User: My target is a bacterial polymerase beta nucleotidyltransferase domain-containing protein: MQRLLTENIDRIRALCISYNVKSLFAFGSVCTDRFNEESDVDLLISFNPMEYGEYADTYFELAEKFENLLHRPVDLVTDKSLSNPYFIESINQTKTLIYGA

My starting design is an antibody Fv: VH: QVQLVQSGAEVKKPGSSVKVSCKASGGKLRKYLIHWVRQAPGQGLEWMGIILPRLDSRYYNQRFKGRVTITADESTSTAYMELSSLRSEDTAVYYCAREPIRPDLVGAKTVWGQGTLVTVSS VL: DIVMTQTPLSLSVTPGQPASISCRSSQSLVDDNGITLLHWYLQKPGQSPQLLIYEASNLASGVPDRFSGSGSGTDFTLKISRVEAEDVGVYYCMQILKEPATFGQGTKLEIK

How does it sit?

Reply: Every structure and binding effect here is computed, not measured. H: and L: mark the binder's heavy and light chains, each numbered sequentially; unprefixed residues are the target's.

CDR-H2 and nearby residues cover a hydrophobic patch formed by Phe27, Tyr86 and Phe87. H:Arg30, H:Arg54 and H:Arg102 pair with target aspartates, H:Glu99 hydrogen-bonds to Asn84, and the light chain meets Ser83 and Pro85. This design is our first reference.

User: What are H:Leu52 to Phe and H:Leu55 to His together likely to do to binding?

Reply: Likely diminish it greatly. In the reference, H:Leu52 rests against Tyr86 and Phe87, while H:Leu55 nestles among Phe27, Phe87, Ser90 and Ile91. The variant has no reliable pose, and this pair alone cannot separate the swaps' effects.

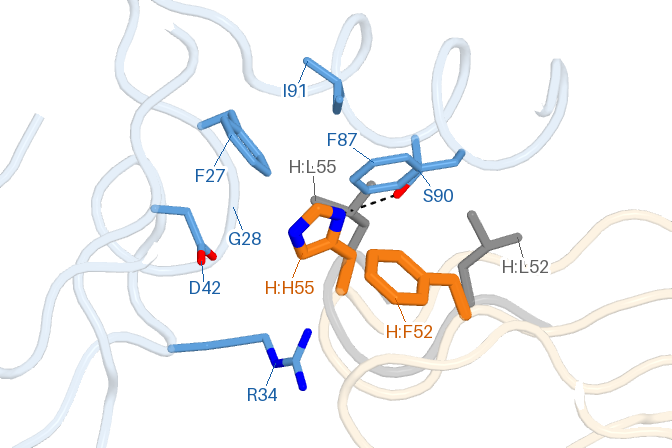
H:Leu52 to Phe and H:Leu55 to His near Phe27 and Phe87, with old side chains gray, new ones orange and target residues blue. Only one of the repeated predictions is pictured each time, with dashes for its possible hydrogen bonds; the text follows the consensus of the predictions, so the two can differ.

User: Describe the change in predicted affinity from H:Tyr59 to Arg.

Reply: Predicted affinity falls. This CDR-H2 tyrosine lies against Tyr86 and Glu89 and hydrogen-bonds to Ser90. Arginine keeps only Tyr86, which H:Leu52 stops touching. The ring seems to suit this helix better than a flexible, charged chain.

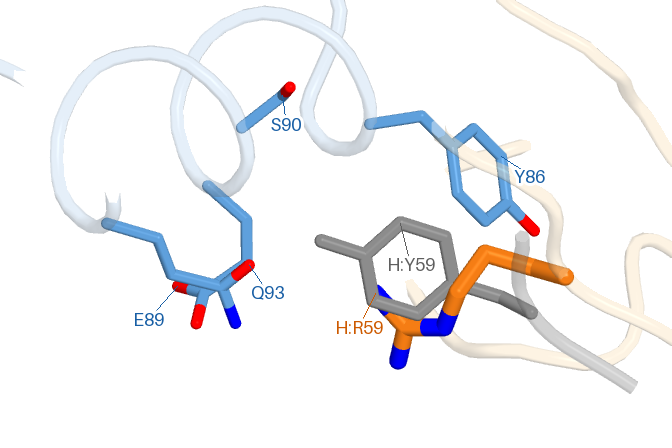
H:Tyr59 to Arg, with Tyr86, Glu89 and Ser90.

User: Should a variant with H:Leu55 to Trp and H:Arg102 to Tyr keep, gain or lose binding?

Reply: It is likely to lose binding. Tryptophan adds Gly28 and a hydrogen bond to Asp42 but gives up Ser90 and Ile91. In CDR-H3, tyrosine forfeits the salt bridge to Asp75. L:Glu99 also ends up near the like-charged Glu89. Either swap could be responsible.

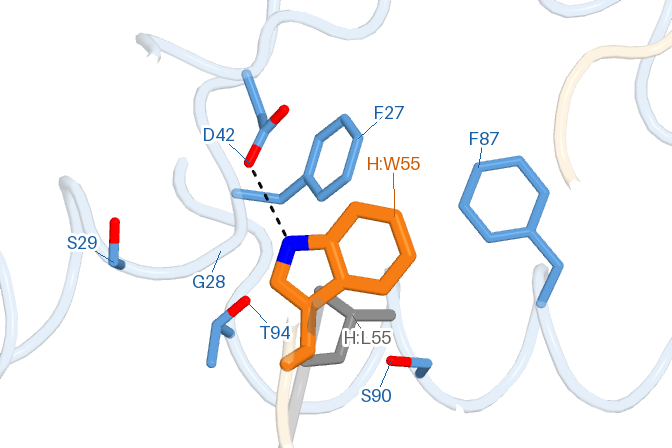
H:Leu55 to Trp, with Phe27, Asp42 and Phe87.

User: Suppose someone swaps L:Glu99 to Phe. Is that an upgrade?

Reply: No, a large predicted downgrade. This CDR-L3 glutamate only grazes Tyr86, and the variant cannot be placed with confidence, so the contacts don't explain the drop.

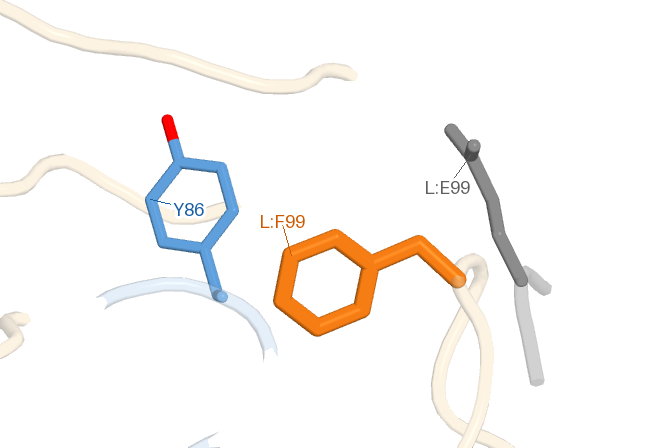
L:Glu99 to Phe beside Tyr86.

User: True or false: H:Leu52 to Phe alone boosts affinity.

Reply: False; predicted affinity drops sharply, and no dependable pose emerges. Phenylalanine is hydrophobic too, so the likely trouble is shape: its broad ring may not fit where leucine meets Tyr86 and Phe87.

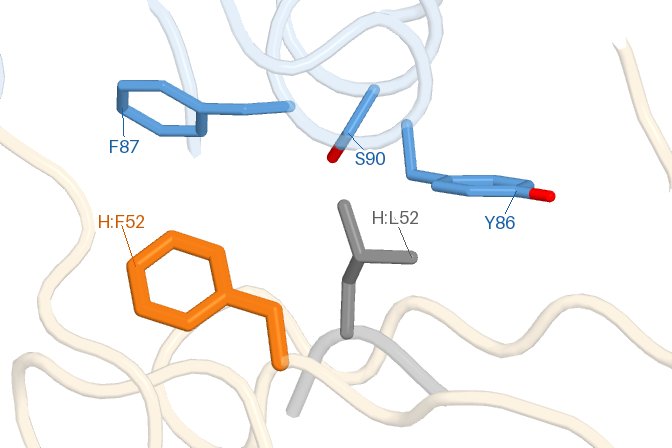
H:Leu52 to Phe, with Tyr86, Phe87 and Ser90.

User: Is binding lower or higher after H:Arg54 to Ile?

Reply: Much higher, by prediction. This CDR-H2 arginine touches Phe27 and forms salt bridges with Asp42 and Asp75. Isoleucine instead sits against Phe27, Asp42 and Phe87, while H:Leu33 gains Phe87 and L:Ile35 loses Ser83. Compact nonpolar packing beside two aromatic rings apparently outweighs the salt bridges. This variant becomes the reference.

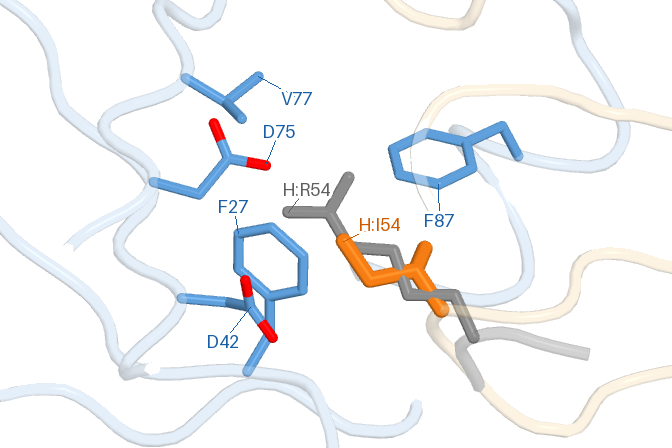
H:Arg54 to Ile, with Phe27, Asp42, Asp75 and Phe87.

User: What are H:Leu52 to Ile and H:Asp104 to Leu likely to do?

Reply: Likely enhance binding. Isoleucine keeps the contacts with Tyr86 and Phe87. In CDR-H3, the aspartate only brushes Ser81, and leucine finds no lasting partner. H:Leu33 loses Phe87. These contacts neither explain the gain nor assign it to one swap. Both carry forward into the new reference.

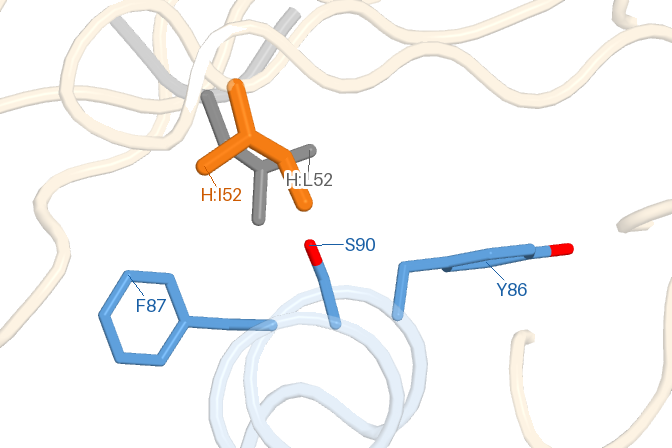
H:Leu52 to Ile, with Tyr86, Phe87 and Ser90.

User: How does predicted affinity change with H:Leu55 to Asp?

Reply: Predicted affinity falls steeply. Aspartate touches Gly28 and Thr94, hydrogen-bonds to Ser90 and makes a backbone hydrogen bond with Arg34, but abandons Phe27, Phe87 and Ile91. Polar contacts probably cannot repay the loss of leucine's hydrophobic ones.

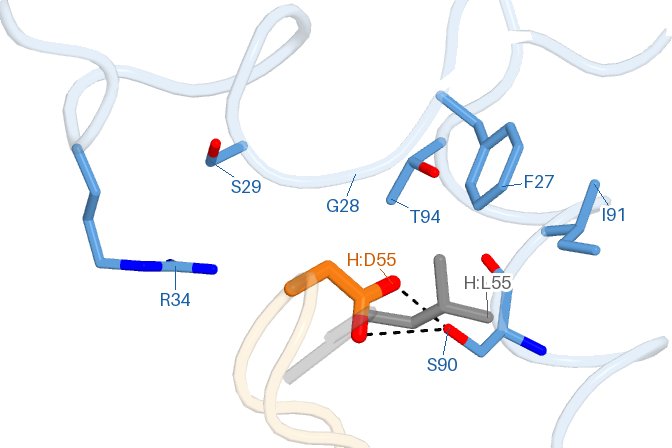
H:Leu55 to Asp, with Phe27, Arg34, Ser90 and Thr94.

User: With H:Ser57 to Asp and L:Leu37 to Tyr, is binding expected to hold, grow or weaken?

Reply: It is expected to weaken. In CDR-H2, aspartate preserves serine's hydrogen bond to Ser90. In CDR-L1, tyrosine keeps Pro85 and bonds to the backbone of Ser83, but L:Glu55 loses its own bond to that serine. That trade or the added charge may be the cost.

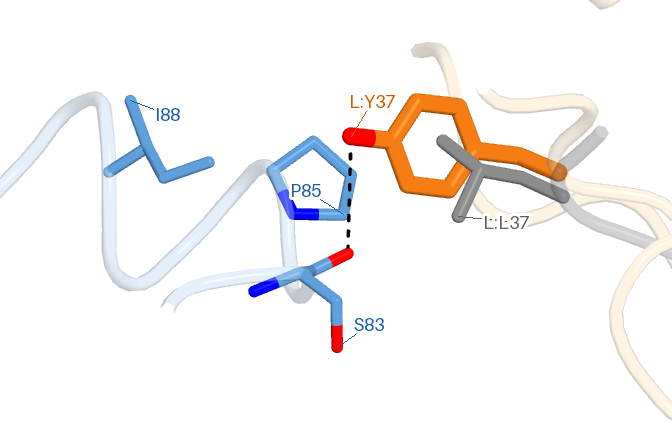
L:Leu37 to Tyr, with Ser83 and Pro85.

User: Suppose H:Ile50 to Thr comes with H:Leu55 to His. An upgrade?

Reply: No, a major predicted downgrade, with no trustworthy pose. In the reference, H:Ile50 leans on Tyr86 and H:Leu55 on Phe27 and Phe87. Both swaps make CDR-H2 more polar against that patch, a plausible cause, though neither is isolated.

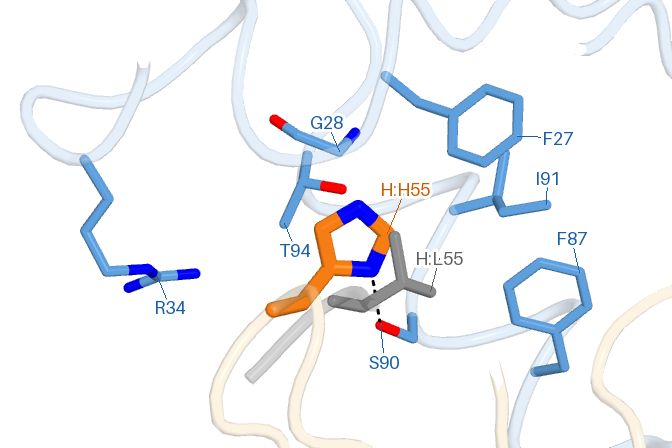
H:Leu55 to His, with Phe27, Phe87 and Ile91.

User: True or false: H:Ile52 to Phe with H:Glu99 to Asp boosts affinity.

Reply: False; computed affinity goes far down. Phenylalanine keeps Tyr86 and Phe87 and adds Asn84, but the shorter aspartate in CDR-H3 loses glutamate's hydrogen bond to Asn84. H:Arg102 also loses a bond to the target's Tyr59. Phenylalanine already fares poorly alone, so both swaps may contribute.

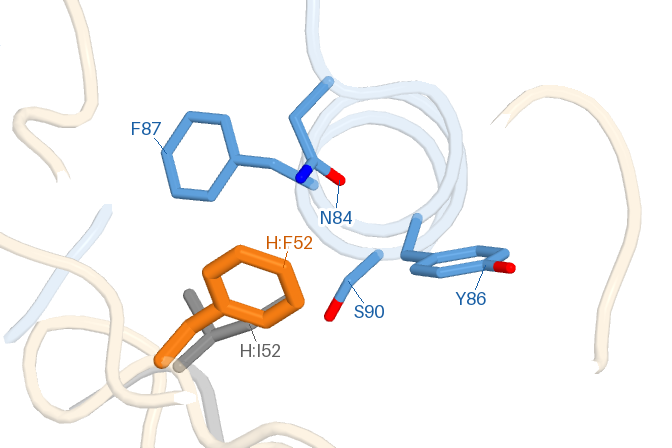
H:Ile52 to Phe, with Asn84, Tyr86 and Phe87.

User: Is binding lower or higher after H:Glu99 to Gln?

Reply: Predicted binding is much lower. Glutamine still hydrogen-bonds to Asn84, though it no longer packs against it. That small difference hardly explains the drop; since the side chains are similar in size, the negative charge may matter.

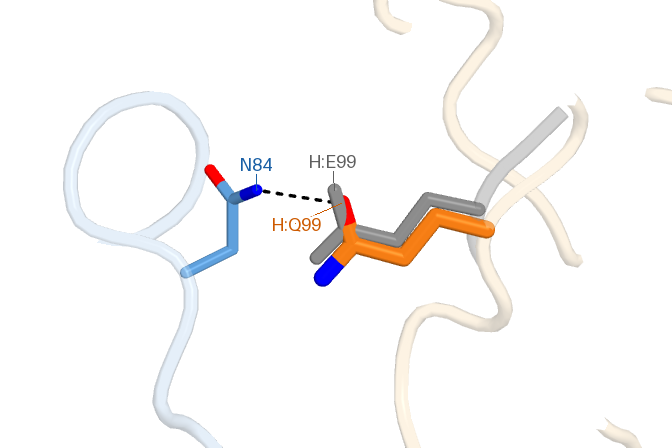
H:Glu99 to Gln beside Asn84.

User: What's H:Ile54 to Val likely to do to binding?

Reply: Likely nothing much. Valine, one carbon smaller, lets go of Asp42 but stays against Phe27, suggesting that compact packing on this ring is what counts. The reference keeps isoleucine.

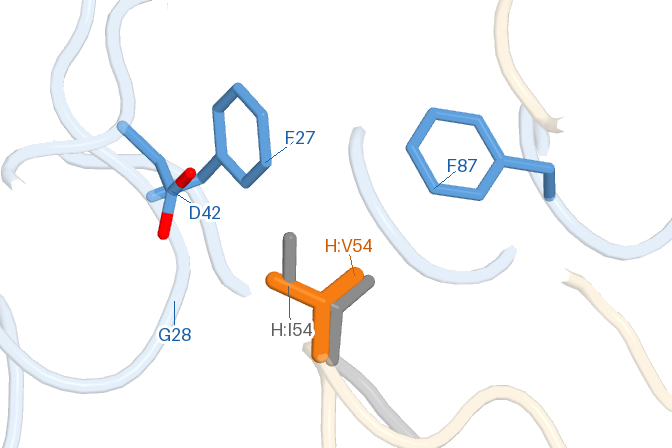
H:Ile54 to Val, with Phe27, Asp42 and Phe87.

User: Describe the effect of H:Arg30 to Leu.

Reply: Predicted affinity holds steady. This CDR-H1 arginine forms salt bridges with Asp40 and Asp42, whereas leucine makes no stable contact. Neighboring H:Lys31 takes over both bridges, which probably compensates. The reference is unchanged.

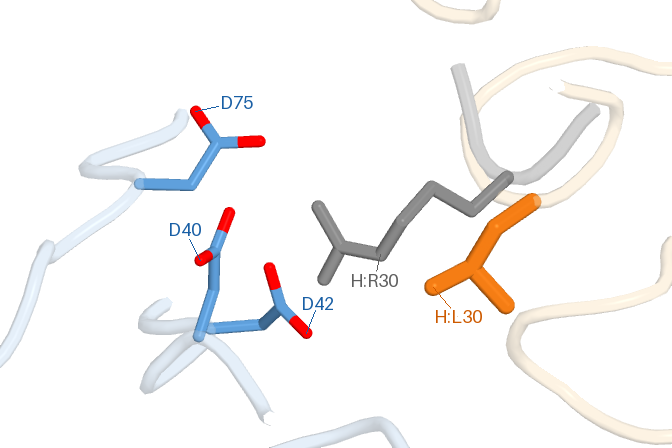
H:Arg30 to Leu, with Asp40, Asp42 and Asp75.

User: Is the H:Pro103 to Ala variant expected to keep, gain or lose binding?

Reply: It is likely to gain binding. This CDR-H3 proline scarcely reaches Ser81, while alanine forms a backbone-to-backbone hydrogen bond with it, although H:Arg102 loses contact with Val77. Replacing proline supplies an amide hydrogen and frees the backbone, and either could allow that bond. This becomes the reference.

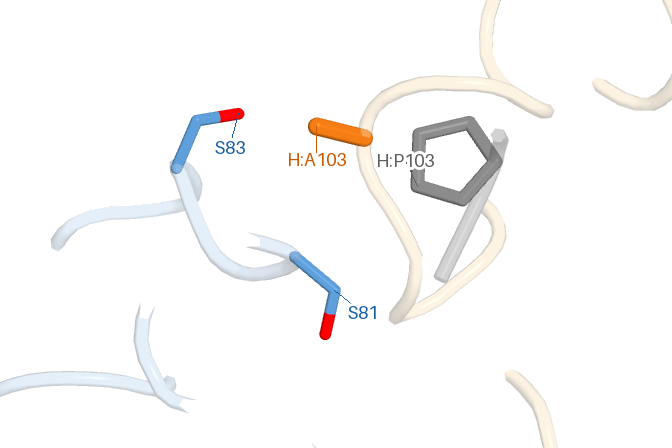
H:Pro103 to Ala, with Ser81 and Ser83.

User: Suppose someone swaps H:Ile52 to Arg and L:Ile96 to Met. Is that an upgrade?

Reply: No, a severe predicted downgrade. In the reference, H:Ile52 meets Tyr86 and Phe87, and L:Ile96 in CDR-L3 meets Pro85. A long, charged arginine may suit those rings poorly, but the variant's pose is uncertain and methionine could share the blame.

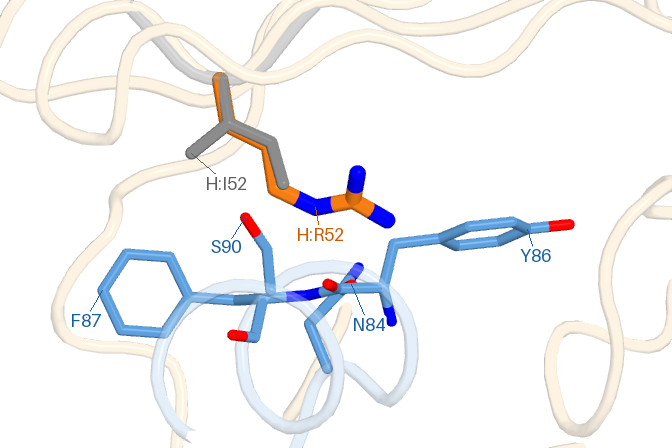
H:Ile52 to Arg, laid onto the reference's pose, with Asn84, Tyr86 and Phe87.

User: Which design ranks best overall?

Reply: The one combining H:Leu52 to Ile, H:Arg54 to Ile, H:Pro103 to Ala and H:Asp104 to Leu. Its interface is confidently modelled, and it is predicted to bind far better than the start.

Its sequence is: VH: QVQLVQSGAEVKKPGSSVKVSCKASGGKLRKYLIHWVRQAPGQGLEWMGIIIPILDSRYYNQRFKGRVTITADESTSTAYMELSSLRSEDTAVYYCAREPIRALLVGAKTVWGQGTLVTVSS VL: DIVMTQTPLSLSVTPGQPASISCRSSQSLVDDNGITLLHWYLQKPGQSPQLLIYEASNLASGVPDRFSGSGSGTDFTLKISRVEAEDVGVYYCMQILKEPATFGQGTKLEIK

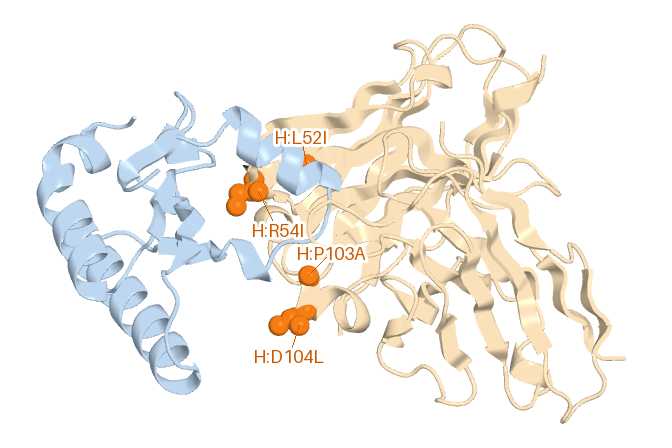
The whole complex, with the target pale blue, the binder pale orange and side chains that differ from the start as orange spheres.

User: What does this target want from a binder?

Reply: The predictions favor compact aliphatic side chains in CDR-H2 against Phe27, Tyr86 and Phe87: isoleucine or leucine at H:52, isoleucine or valine at H:54, and leucine at H:55. Around that core, they favor H:Tyr59 along the target helix, H:Glu99 facing Asn84, and alanine at H:103, whose backbone bonds to Ser81. The salt bridges from H:Arg30 look dispensable when H:Lys31 can step in.

They disfavor phenylalanine at H:52, arginine at H:54 or H:59, aspartate at H:55, glutamine at H:99 and phenylalanine at L:99. The other unfavorable swaps appear only in pairs, so the case against each is weaker. On the aromatic patch, the predictions favor well-fitting hydrophobic contact over extra hydrogen bonds or salt bridges.